Nanobody variants against human RSPRY1

The target is RING finger and SPRY domain-containing protein 1 (RSPRY1).

Target sequence: LFLKEGRQLTYEKVNLSSIRAMLNSNDVSEYLKISPHGLEARCDASSFESVRCTFCVDAGVWYYEVTVVTSGVMQIGWATRDSKFLNHEGYGIGDDEYSCAYDGCRQLIWYNARSKPHIHPCWKEGDTVGFLLDLNEKQMIFFLNGNQLPPEKQVFSSTVSGFFAAASFMSYQQCEFNFGAKPF

Starting nanobody, numbered sequentially rather than by an antibody scheme: QVQLQESGGGLVQPGSSLRLSCAASGFTFSNYAMHWVRQAPGKGPEWVSSISGSGDGHAYATSVKGRFSISRDNPSKTLYLQMNSLRPEDSAVYYCARVEYDSNGPSMAFDYRGQGTQVTVSS

In silico complex, binder last:
Amino acid sequence: LFLKEGRQLTYEKVNLSSIRAMLNSNDVSEYLKISPHGLEARCDASSFESVRCTFCVDAGVWYYEVTVVTSGVMQIGWATRDSKFLNHEGYGIGDDEYSCAYDGCRQLIWYNARSKPHIHPCWKEGDTVGFLLDLNEKQMIFFLNGNQLPPEKQVFSSTVSGFFAAASFMSYQQCEFNFGAKPF
Amino acid sequence: QVQLQESGGGLVQPGSSLRLSCAASGFTFSNYAMHWVRQAPGKGPEWVSSISGSGDGHAYATSVKGRFSISRDNPSKTLYLQMNSLRPEDSAVYYCARVEYDSNGPSMAFDYRGQGTQVTVSS
């Protein structure tokens, strides 16, 4: 797992055959449905359901993508293990100081339960959303169909542990993750 | 102070059309993406549609795509939802909503300030 185009990242590529990069069915809120391959998630509950992936990364530069299957409210980004899933209270990824999330439906970036607008258009079905975590420069960068936003840095002021890819889903929302098994 | 006031609901037969309106005041309307959310009895809130602050981007829940159209008029601070080919499943209270920046509450929440408008589709 590495870089956006045009730059080789400084980390060694993870050997996917010995570590499965997927959504973690043991690190998920109660009602989220995860596909058998572990790369697709869907919520059919009225609560705000969340999941972390199987990888914790603490050094280097990392990148994953999501395909938007439904264009409603999802908050997708990065979270440490300290981020708690408070699904019945409506808190999602980006609602604490340990997580930061991109919201392509409402055009917001979420951190510490506060939002700010971003300049990307509303995402649509089939869009590719990119998520870059640069632990050297301590920044997160979000992409919609290859177009990047300014870096997000605030989450690094409070974090002391590594990050997981993470997401939260409102009712009837669904997306598919690509942690590098498919070309970017 | 933020105010959102919905109107245009009613009791209609399946296949009918309705146009919902939402009058906004107390904030810079064009700075906020706006949303329609509906709630049927005994169910949680369901996102229906969103429109960007400029009005150039919009999105729809799968259940309404192709039948509903969101729009806004920024000079008049009004949000609209044109609902065509209405079905009994569309029966709900419809709310217009925004997301308050710098709130300290759960991000799932939308900022509803009005009473909503009831849409009932029955034969």

All structures and outcomes here are model predictions, with no experimental test behind them.

1. S52Y with G105W scores far below the starting design. Binder Ser52 originally grazes target Gln107 and Cys122, while Gly105 in CDR3 lies near target Tyr91, Asp95 and Ala113. The model cannot place the mutant reliably. One or both sites may lack room for an aromatic ring.

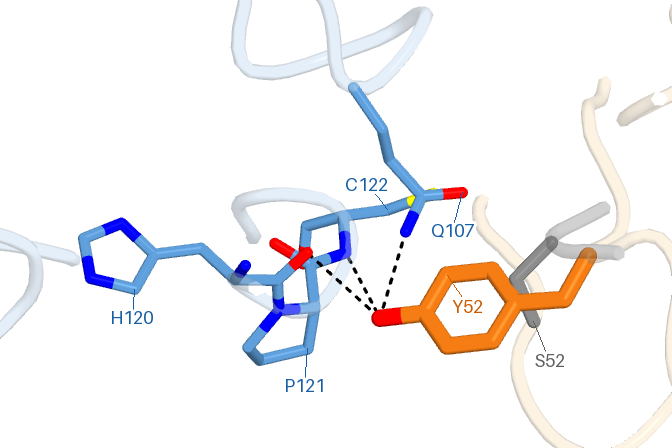
S52Y near target Gln107, His120, Pro121 and Cys122, with the old side chain gray, the new one orange and target residues blue. Dashes in these pictures mark polar contacts in a single prediction; the text goes by what most predictions agree on, which may be fewer bonds.

2. With E100L and N104E, predicted affinity falls sharply. Both CDR3 residues start with only faint contacts, Glu100 to target Ser115 and Asn104 to target Asn112, Ala113 and Arg114. No dependable complex emerges, and those light contacts do not explain why.

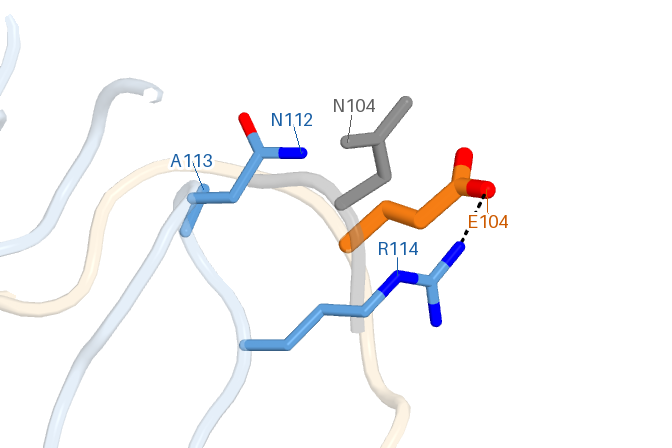
N104E beside target Asn112, Ala113 and Arg114.

3. S52H plus H58S scores level with the start, which remains the working design. Binder His52 rests against target Gln107, which serine only grazed, and binder Ser58 and Ala59 reach target Cys122, the former just lightly. The added contact brings no net predicted benefit.

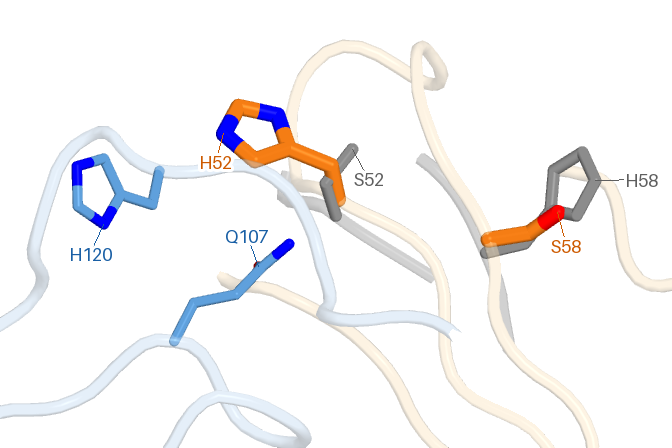
S52H and H58S, with target Gln107 and His120.

4. H58T with A59N is expected to help, and this mutant becomes the working design. Neither histidine nor threonine at binder position 58 holds a steady contact. Where Ala59 only skimmed the surface, Asn59 sits against target Ser71 and hydrogen-bonds to the backbone of target Trp123. That amide is the likelier source of the gain, though it is not tested alone, and binder Tyr60 loses its backbone bond to target Ser71.

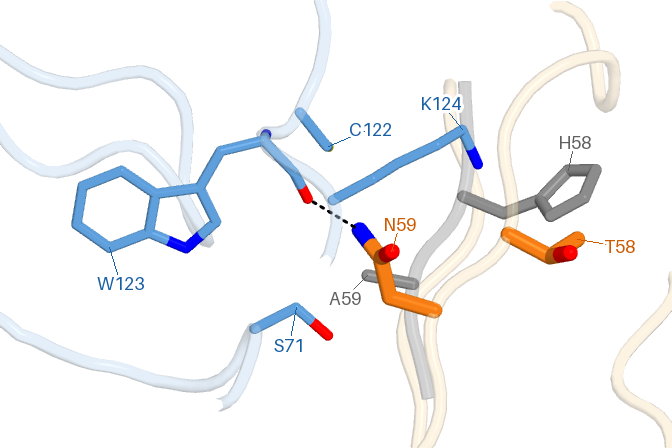
A59N and H58T near target Ser71, Cys122, Trp123 and Lys124.

5. N59A and V99H make binding much less likely, by the model. Alanine removes the Asn59 amide, and histidine replaces a compact valine nestled against target Arg106 and Leu108. A larger, polar ring plausibly fits badly there, but there is no trustworthy structure to check.

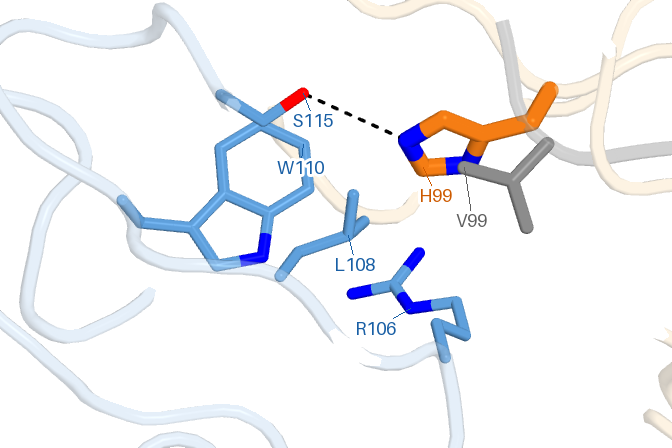
V99H among target Arg106, Leu108, Trp110 and Ser115.

6. The triple mutant S50K, G105Y and M108Y scores below the working design. Each new residue adds hydrogen bonding: Lys50 to target Gln107 and the Cys105 backbone, Tyr105 backbone-to-backbone with target Ala113, and Tyr108 to the backbone of target Ser46. However, binder Lys65 loses its salt bridge to target Glu125, and binder His35 and Asn59 stop packing against target Arg106 and Ser71, respectively. These losses may outweigh the new bonds.

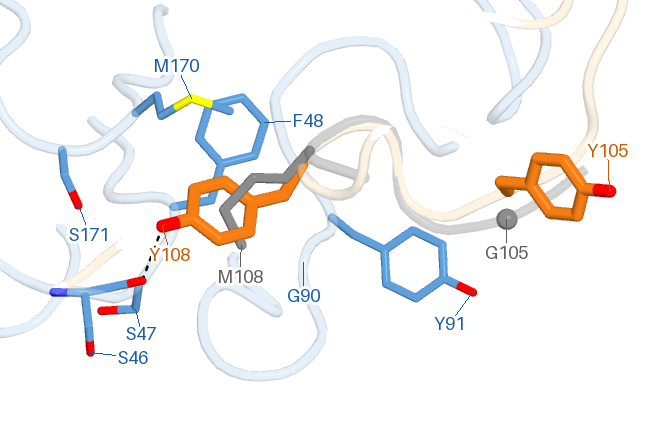
M108Y and G105Y, with target Ser46, Phe48, Gly90, Tyr91 and Met170.

7. Predicted affinity drops steeply with N59A and S107T, and the binding mode becomes uncertain. Binder Ser107 normally hydrogen-bonds to target Gln75 and Asp95, uses its backbone to bond with target Gly90, Asp95 and Arg106, and lies against target Trp110. Threonine's extra methyl could disturb this tight network, although losing Asn59 may contribute.

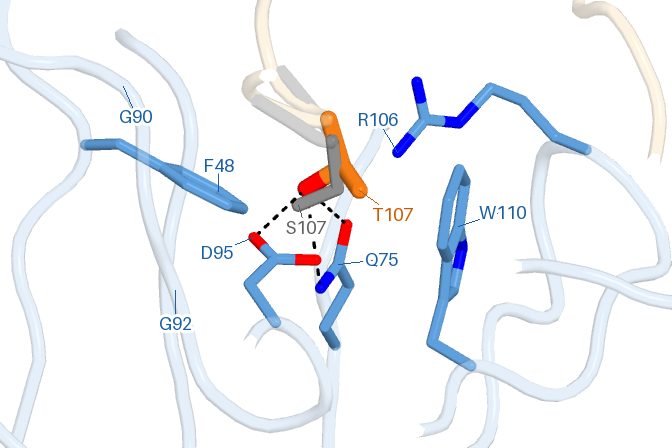
S107T among target Gln75, Gly90, Asp95, Arg106 and Trp110.

8. H35N paired with N59A is expected to hurt badly. The changes replace binder His35, which leans on target Arg106, and remove the amide that bonds to target Trp123. The model settles on no convincing arrangement. Since the starting design docks with Ala59, the loss of His35 probably matters too.

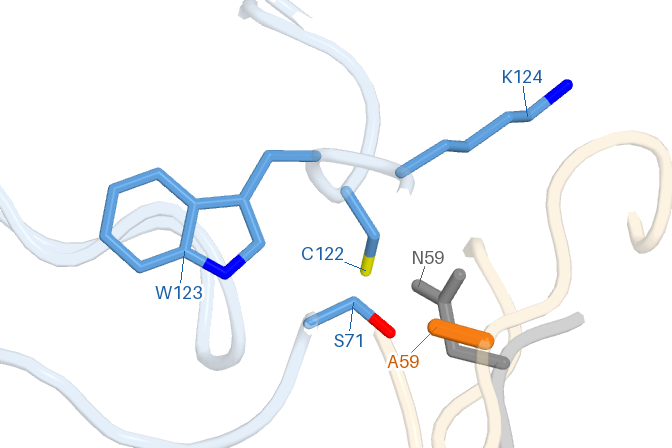
N59A near target Ser71, Cys122, Trp123 and Lys124.

9. With S103T, N104R and M108W, predicted affinity rises, and all three enter the working design. Thr103 remains as marginal as serine was. The longer Arg104 hydrogen-bonds to target Asn112 and lies along target Arg114, whereas asparagine just brushed target Ala113. Trp108 keeps methionine's contacts with target Phe48, Gly90 and Met170, a largely nonpolar patch that should suit an indole. Nearby, binder Asp102 gains a salt bridge to target Arg114, and binder Gly105 a backbone bond to target Ala113. No single change can be given the credit.

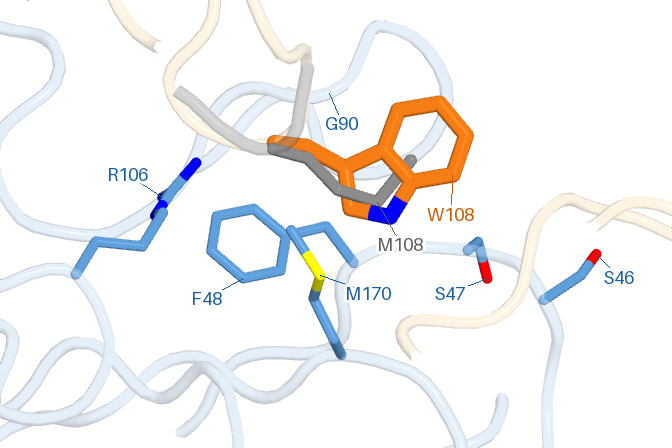
M108W near target Phe48, Gly90, Arg106 and Met170.

10. T103D alone scores below the working design. Aspartate, like threonine, hardly reaches target Ala113 and Arg114, so its charge gains no salt bridge. Farther away, binder Thr58 loses a backbone bond to target Lys124 while binder Trp47 gains contact with target Ser71. The local contacts leave the decline unexplained.

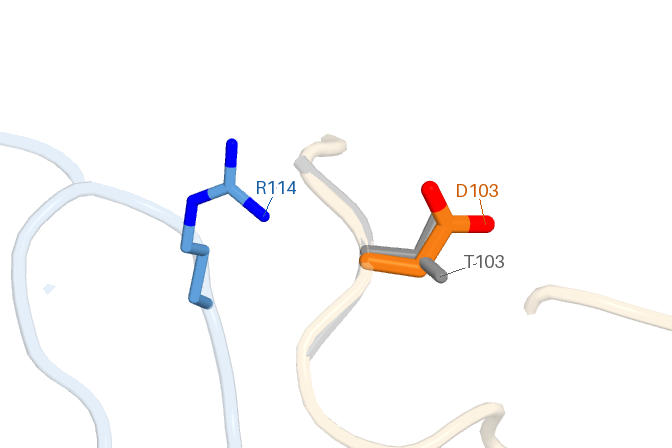
T103D beside target Arg114.

11. G57S is more likely to bind, by the model, and is carried forward. Glycine scarcely met target Cys122, whereas serine fits against target Pro121 and Cys122 and hydrogen-bonds to the latter's backbone. Binder Asn59 also gains contact with target Cys122, and binder Trp47 and Tyr60 with target Ser71. The small polar side chain appears to seat the surrounding region more snugly.

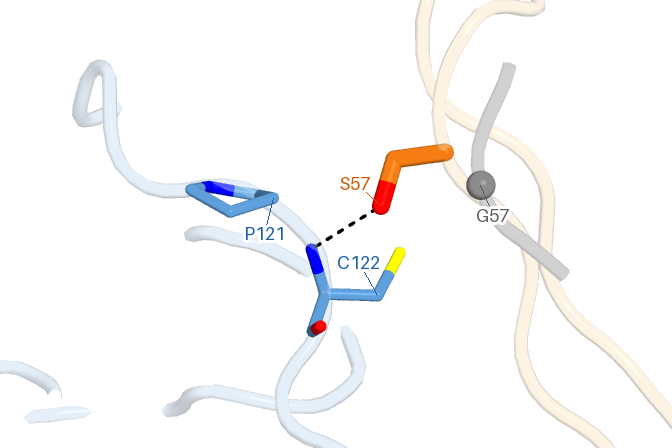
G57S beside target Pro121 and Cys122.

12. S57F combined with S107N scores far below the working design. Phe57 holds none of serine's contacts with target Pro121 and Cys122, and binder Asn59 loses a bond to the backbone of target Ser71. Asn107 preserves most of the serine network, apart from the backbone bond to target Asp95. The visible damage is greater around position 57, but either change could be costly.

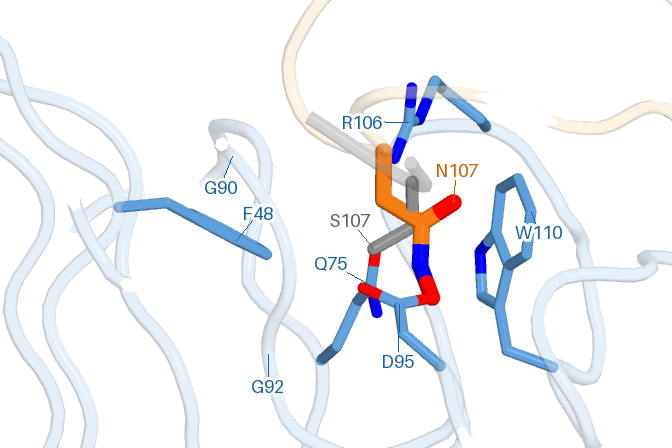
S107N among target Gln75, Gly90, Asp95, Arg106 and Trp110.

13. S57W by itself is expected to hurt severely. Tryptophan reaches target Pro121 and Lys124 but gives up the hydrogen bond to target Cys122, and binder Asn59 and Tyr60 both lose their bonds to target Ser71. Bulk here seems to dislodge neighboring residues, which also fits the phenylalanine mutant.

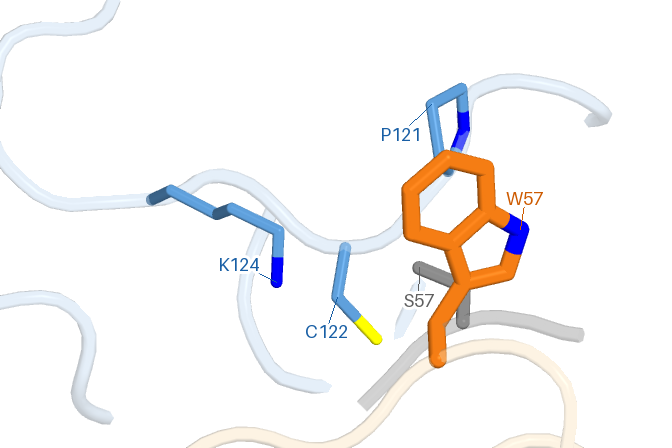
S57W near target Pro121, Cys122 and Lys124.

14. R104F and W108Q together bring a large fall in predicted affinity. Phe104 touches target Ala113 and Arg114 but cannot replace arginine's hydrogen bonds to target Asn112. Gln108 gains a bond to the backbone of target Ser46 while losing contact with target Met170. Binder Ser57 and Asn59 also trade their bonds to the target backbone for bonds to target Lys124. The pair may simply put nonpolar and polar groups in unsuitable places.

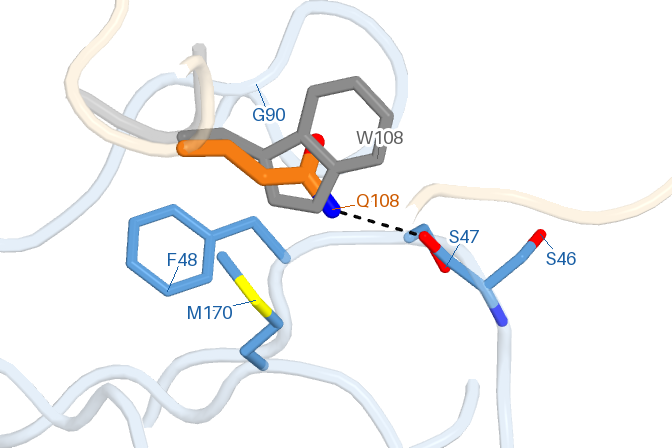
W108Q near target Ser46, Phe48, Gly90 and Met170.

The best design overall is mutant 11, which carries G57S, H58T, A59N, S103T, N104R and M108W. It scores far above the start, with a confidently modelled interface.

Its sequence: QVQLQESGGGLVQPGSSLRLSCAASGFTFSNYAMHWVRQAPGKGPEWVSSISGSGDSTNYATSVKGRFSISRDNPSKTLYLQMNSLRPEDSAVYYCARVEYDTRGPSWAFDYRGQGTQVTVSS

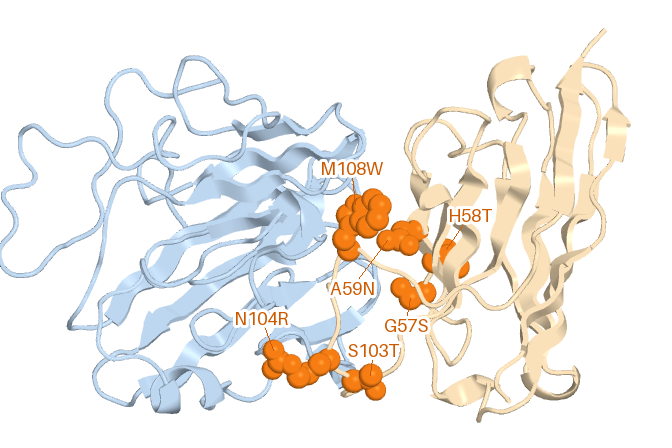
The whole complex, with the target pale blue, the binder pale orange and side chains that differ from the start as orange spheres.

Against this target, the predictions favor a CDR3 centered on a small, hydrogen-bonding Ser107 at target Gln75 and Asp95. Beside it they favor a large hydrophobic residue at 108, tryptophan or methionine, against target Phe48 and Met170. Binder Arg104 and Asp102 supply polar partners for target Asn112 and Arg114, while binder His35, a compact Val99 and Phe110 surround target Arg106.

In CDR2, the model prefers modest polar side chains that bond to the target backbone: Ser57, which has the clearest single-change support, and probably Asn59. The framework contributes too, with Trp47 covering target Ser71 through Val73 and Lys65 pairing with target Glu125.

The predictions argue against bulky aromatics at binder position 57 and aspartate at 103. More tentatively, since these changes come only in combinations, they disfavor replacing His35, Val99 or Ser107, and adding hydrogen bonds at the expense of existing contacts.